The target is a DUF6497 family protein from Alloyangia pacifica, possibly just one domain of it. Its site is a set of strands carrying hydrophobic and charged side chains, bordered by loops, a short stretch of helix and the C-terminal tail. All structures and binding outcomes here are computed predictions, and none comes from an experiment.

Target sequence: MTPGLATAQEESAVAVPSGMPVTFYEALAESATVQRFRFLAPQIGGAAPRSFDEVAADMQHLCDSFALPRVGQSGVIPELIVISFMAEPVDAGVMSPEIRQYFEAYSPRNGACVWEAF

Starting design, a 92-residue minibinder: MSRREKLMEIAKKSKKLQNEARMMPEEERIKKAKELLSEMGISPEDPDAKAFLELVSEGDIEDFPFFLKWFEIFKKLFKKFEKKLKKEEKKQ

In silico complex, binder last:
Amino acid sequence: MTPGLATAQEESAVAVPSGMPVTFYEALAESATVQRFRFLAPQIGGAAPRSFDEVAADMQHLCDSFALPRVGQSGVIPELIVISFMAEPVDAGVMSPEIRQYFEAYSPRNGACVWEAF
Amino acid sequence: MSRREKLMEIAKKSKKLQNEARMMPEEERIKKAKELLSEMGISPEDPDAKAFLELVSEGDIEDFPFFLKWFEIFKKLFKKFEKKLKKEEKKQ
């Protein structure tokens, strides 16, 4: 059997349109109507961070291809799905102002994530 | 430029500012927020504009609650901007 490190990376790694490395971190039921999916994306931090504009399409993709199938399995469809990127692991609810995080919200409709324009 | 394109442009500017505000000094965040309100034709005396500027000036708030408050306040501002654009279209 191969070492668990390689297997863990393959299970956690998620392909996105920009090609940047993304790892699934956790899903949270923020409320009865809001579910949040958190991902590690180291390239949004560091010396030459990718901007929000550069990775916005990745977040849409993750909502459509990763989050939406998983909320459907639970049998409870949220009103809002939030996709989060973080440059480094941050515990939910902990202030970490030096660690870059991006957020985007979508409404699941007709089997797709509809971008909330505000 | 169509109404939908103008709405999309403002929405993208708001999302960019919301996600990048943490990396800005308070003075710069407030300046950019006022510029955004001006582009929308919304008075800084508008109650929702005041709430927006108060949120932008907050320094001790965790990222996710900040995102949610921005989302709720900006929805109101965005609807006002949409109504303004519809009115301007009819005057053309």

At the start, the binder's helix 1 runs past target Phe52, Asp53, Glu104 and Trp115, and the following loop reaches Pro97 and Arg100. Binder helix 4 lays phenylalanines across target Leu80, Val82, Phe103, Ala105 and Phe118. Each step makes one or more substitutions in the running best and is compared with it.

With E20N/R22K in place, the binder is predicted to underperform the running best, here the starting design. Asn20 in helix 1 gains a hydrogen bond to target Arg100, and Lys22 in the loop bonds to the backbone of target Ser96 and Ile99. However, binder Lys15 loses its backbone hydrogen bonds to target Glu116 and Phe118, which may outweigh the gains.

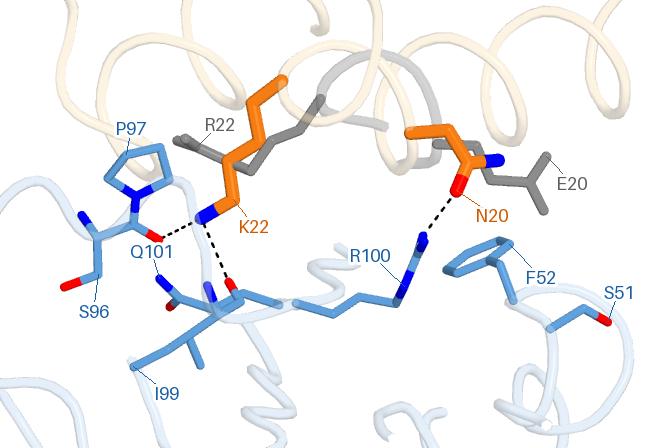
E20N/R22K near target Phe52, Pro97 and Arg100, with old side chains in gray, new ones in orange and target residues in blue. Dashes in these pictures mark polar contacts in a single prediction; the text follows the consensus of the predictions, so the two can differ.

If the binder undergoes Q18F, the complex is expected to form less readily. The new ring in helix 1 rests on target Phe103, which glutamine only grazes. Elsewhere, binder Lys15 loses its hydrogen bond to target Phe118 and binder Glu62 leaves target Met95, so the extra bulk may unsettle the fit.

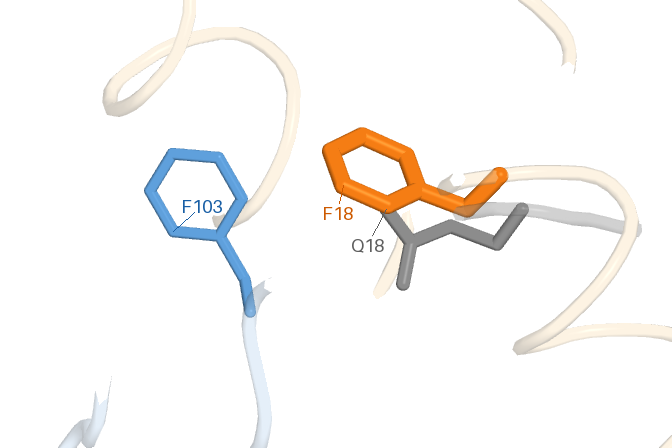
Q18F beside target Phe103.

Variant M23Y/L68M behaves in the prediction as an improved binder and becomes the running best. In the loop, Tyr23 keeps methionine's contact with target Arg100 and adds a hydrogen bond to the backbone of Gln101. Met68 in helix 4 just brushes target Leu80, where leucine has no steady contact. Tyrosine's pairing of a flat ring with a hydroxyl is the likelier contributor, though neither substitution is tested alone.

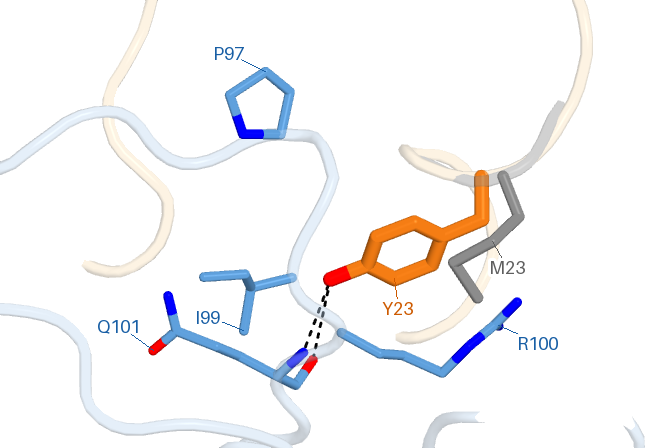
M23Y with target Pro97, Arg100 and Gln101.

If K16R/F64D/F71Y is made, binding is predicted to be much poorer. Arg16 in helix 1 preserves the salt bridge to target Asp53. In helix 4, Asp64 gives up phenylalanine's packing against target Glu30, Arg36, Val82 and Phe103. It pairs with Arg36 and bonds to the Gly93 backbone, but sits near the like charge of Glu30. Tyr71 loses contact with target Ala105 and Glu116. Lost packing along helix 4 is a plausible cause.

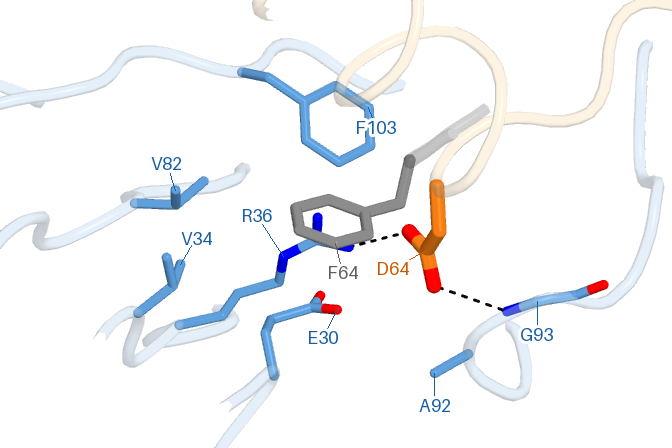
F64D among target Glu30, Arg36, Val82, Gly93 and Phe103.

It seems from the model that N19H/F67A/F78L is strongly unfavorable to binding. His19 in helix 1 keeps asparagine's hydrogen bond to the target Phe103 backbone and touches more of that strand. In helix 4, Ala67 retains only target Phe103, losing Val82, Glu104 and Ala105, while Leu78 contacts target Ala117 in place of Phe118. Binder Lys15 also loses its bonds to the tail. The space left by the Phe67 ring is a likely problem, but it is not isolated.

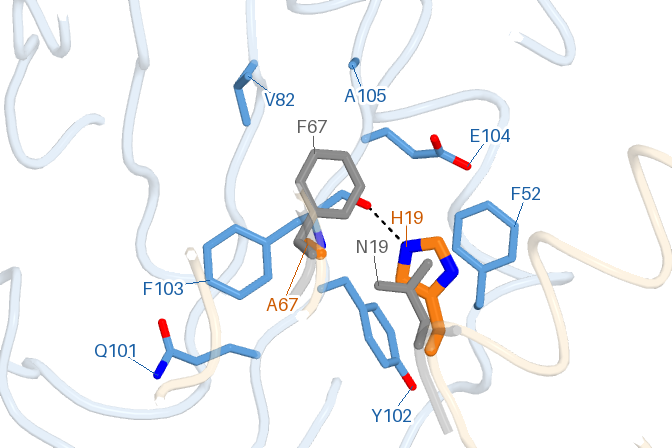
N19H and F67A against target Phe52, Val82 and the strand from Gln101 to Ala105.

Note on K12Y/F64L/F74N: predicted binding goes down. Tyr12 in helix 1 hydrogen-bonds to target Asp53, whereas lysine only skims Trp115. In helix 4, Leu64 no longer reaches target Val82, and Asn74 hardly meets Phe118, on which the original ring rests. The new polar contact apparently does not repay the lost hydrophobic ones.

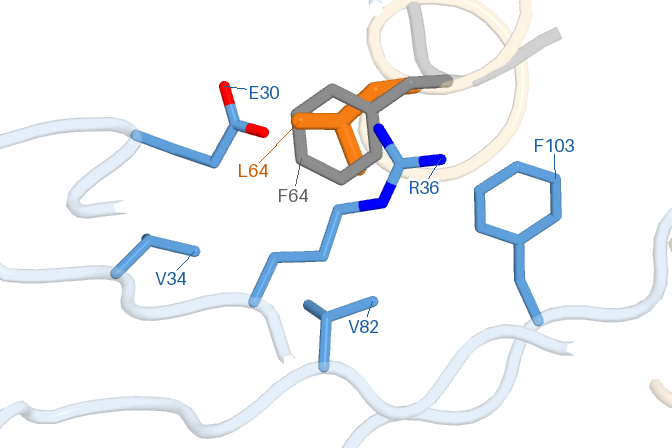
F64L with target Glu30, Arg36, Val82 and Phe103.

With R22E in place, the binder is predicted to fall far short of the running best. Arg22 in the loop now only grazes target Met95, and glutamate makes no steady contact. The contacts do not explain so large a drop. Charge reversal near an acidic target, or a change in the binder's loop, may be involved.

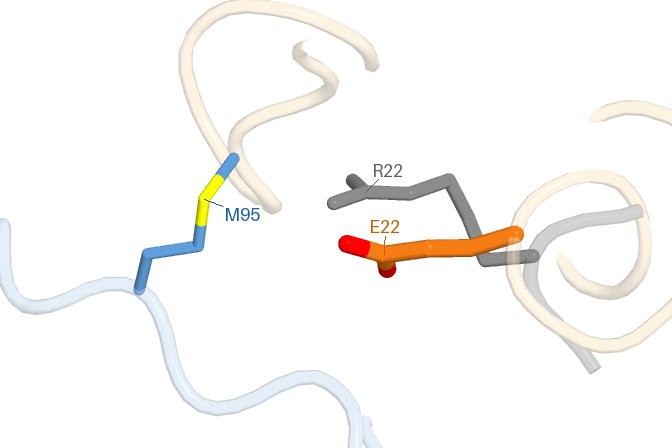
R22E near target Met95.

If the binder undergoes Y23Q/E62D, the complex is expected to form much less readily. Both positions lie in loops. Gln23 loses the ring's contact with target Arg100 and the hydrogen bond to Gln101, and the shorter Asp62 only brushes target Gly93 and Met95, against which glutamate sits. This fits a useful role for Tyr23, although either substitution could be responsible.

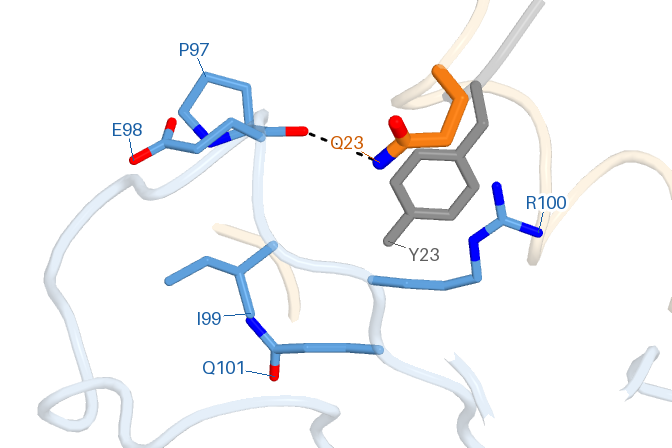
Y23Q beside target Pro97, Arg100 and Gln101.

Variant F71M is modelled as an improved binder and is carried forward. Met71 in helix 4 keeps the ring's contacts with target Leu80, Ala105 and Phe118 and drops the one with Glu116. Binder Glu20 also gains a hydrogen bond to the target Phe52 backbone. A long, flexible side chain may settle into this spot more easily than a rigid ring.

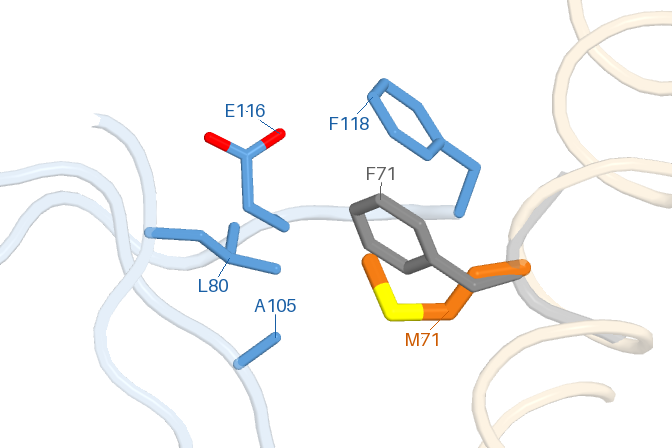
F71M among target Leu80, Ala105, Glu116 and Phe118.

If M8I is made, predicted binding is comparable, and the running best keeps Met8. Isoleucine at this position, early in helix 1, loses methionine's contact with target Trp115, which suggests that this peripheral contact contributes little.

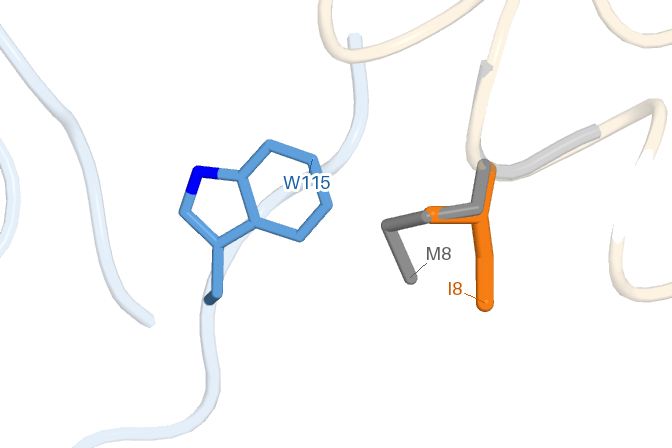
M8I near target Trp115.

It seems that K15R/F64I/F67Y is strongly unfavorable to predicted binding. Lys15 in helix 1 lies among target Phe52, Trp115 and the tail, forming a salt bridge with Glu104 and hydrogen bonds to the Glu116 and Phe118 backbone. Arginine keeps the positive charge but none of those polar links. In helix 4, Ile64 loses target Glu30 and Phe103, and Tyr67 loses Val82 and Glu104. Binder Asp63 also loses its hydrogen bond to target Gln101. With both helices affected, no one substitution can be blamed.

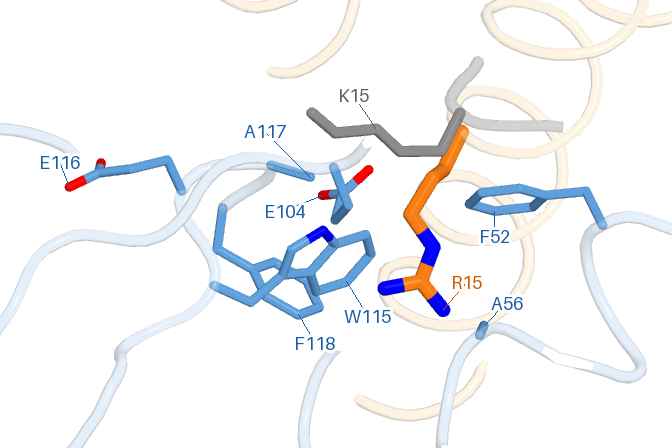
K15R with target Phe52, Glu104, Trp115 and the tail through Phe118.

Note on F64E/F78Y: computed binding goes down sharply. Both substitutions are in helix 4. Glu64 forms a salt bridge with target Arg36, but lies close to Glu30 and loses Val82 and Phe103. Tyr78 keeps the contact with target Ala117 and adds Phe118. The resemblance to the Asp64 variant points to position 64.

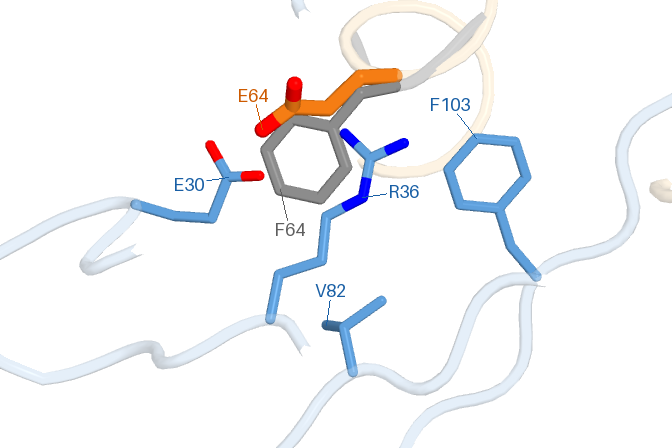
F64E among target Glu30, Arg36, Val82 and Phe103.

With W70F in place, the binder is expected to underperform the running best. Neither ring at this helix 4 position steadily touches the target, yet binder Lys15 loses its hydrogen bond to target Glu116 and its contact with Ala117. The larger tryptophan may act indirectly, by supporting the binder's own fold.

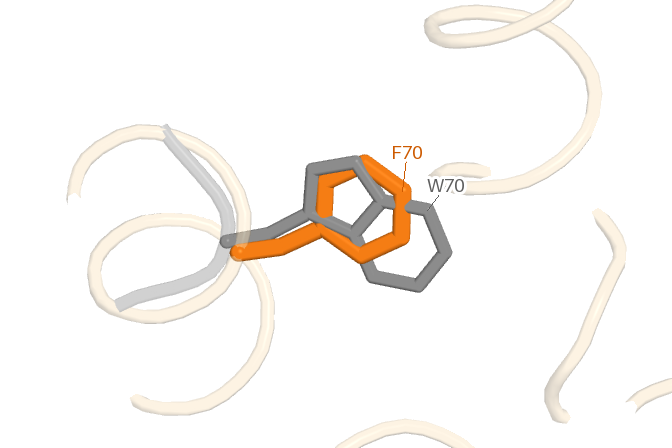
W70F, with no target residue close enough to be drawn.

If the binder undergoes F64E alone, the complex is predicted to form much less readily. Glutamate again pairs with target Arg36, and here it also touches Phe103 and bonds to the Gly93 backbone. It still misses Val82 and lies near Glu30. This substitution is enough to account for the F64E/F78Y result, and suggests that a salt bridge beside a like charge cannot replace the ring's packing.

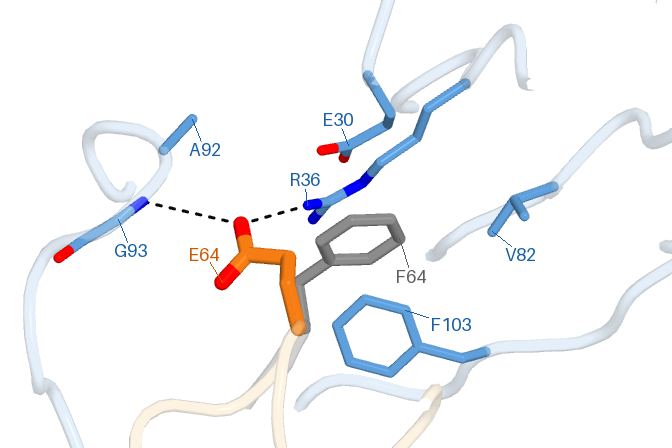
F64E with target Glu30, Arg36, Val82, Gly93 and Phe103.

Variant K15Y is modelled as a compromised binder. Tyrosine keeps most of lysine's packing, including target Phe52 and Trp115, but loses the Glu104 salt bridge and the hydrogen bonds to the tail. Filling the space is apparently not enough without lysine's charged tip.

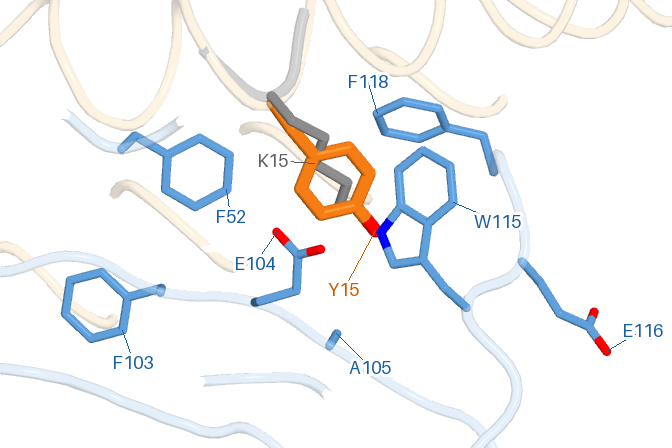
K15Y among target Phe52, Glu104, Trp115 and Phe118.

If R22Y is made, binding is predicted to be poorer. Tyr22 and its loop neighbor Tyr23 both settle against target Pro97, while binder Glu20 loses its hydrogen bond to target Phe52. As with R22K, added contact here comes with no benefit, and the contacts leave arginine's advantage unexplained.

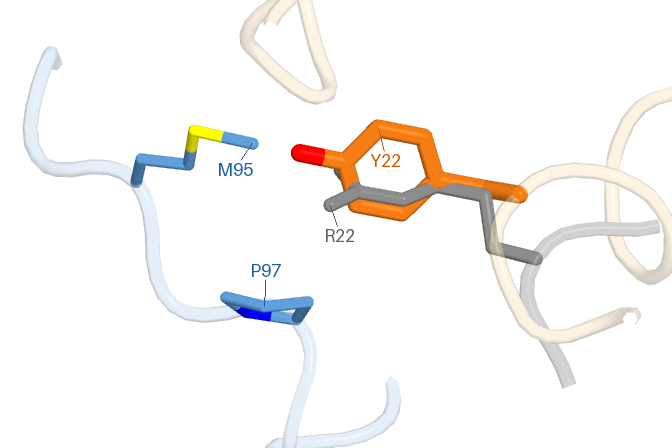
R22Y near target Met95 and Pro97.

It seems from the model that K16S/M71R/F78Y is favorable to binding, and it becomes the running best. Ser16 in helix 1 replaces the salt bridge to target Asp53 with a hydrogen bond. In helix 4, the long stem of Arg71 keeps methionine's contacts with target Leu80, Ala105 and Phe118, and the residue adds a hydrogen bond to the Phe118 backbone. Tyr78 covers target Ala117 and Phe118. Binder Glu20 gains a salt bridge to target Arg100 and a hydrogen bond to Tyr102, while binder Lys15 slips off Phe118. The gain belongs to the three substitutions together.

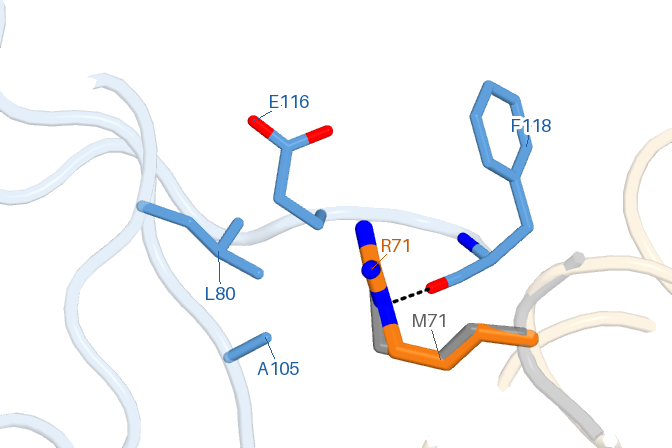
M71R with target Leu80, Ala105, Glu116 and Phe118.

Note on K15N/R22I/R71L: predicted binding goes down steeply. Asn15 in helix 1 hydrogen-bonds to target Glu104, but lacks the salt bridge and the bond to Glu116. Ile22 in the loop has no steady contact, where arginine grazes target Met95. Leu71 in helix 4 loses target Leu80 and only skims Ala105 and Phe118. The shorter side chains probably lack the reach, though their effects cannot be separated.

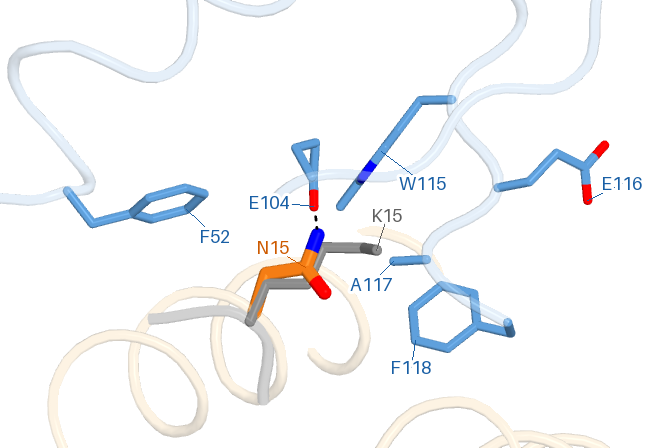
K15N with target Phe52, Glu104, Trp115 and Glu116.

The best design overall carries K16S/M23Y/L68M/F71R/F78Y relative to the start. It is predicted to bind far better than the starting design, and its modelled interface is confident.

Final sequence: MSRREKLMEIAKKSKSLQNEARYMPEEERIKKAKELLSEMGISPEDPDAKAFLELVSEGDIEDFPFFMKWREIFKKLYKKFEKKLKKEEKKQ

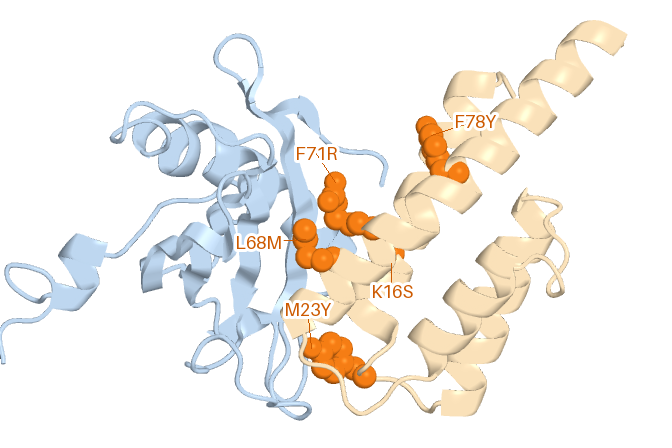
The whole final complex, with the target in pale blue, the binder in pale orange and side chains that differ from the start as orange spheres.

The predictions favor a binder that covers the target's strands with hydrophobic side chains and secures their edges with polar ones. In helix 4, they favor phenylalanine at 64, over target Val82 and Phe103, and, on less direct evidence, at 67 and 74. Position 71 suits a long, flexible methionine or arginine reaching target Leu80, Ala105 and Phe118. In helix 1, they favor lysine at 15, linking target Glu104 to the tail. The best design also has Asn19 and Tyr23 bonding to the backbone of target Phe103 and Gln101, Ser16 meeting Asp53, Glu20 meeting Arg100 and Tyr78 on the tail, though none of these is tested alone.

The predictions disfavor acidic residues at binder positions 22 and 64, smaller side chains at 64, and phenylalanine at 18. They also favor keeping binder Arg22 and Trp70, even though these make little or no contact with the target.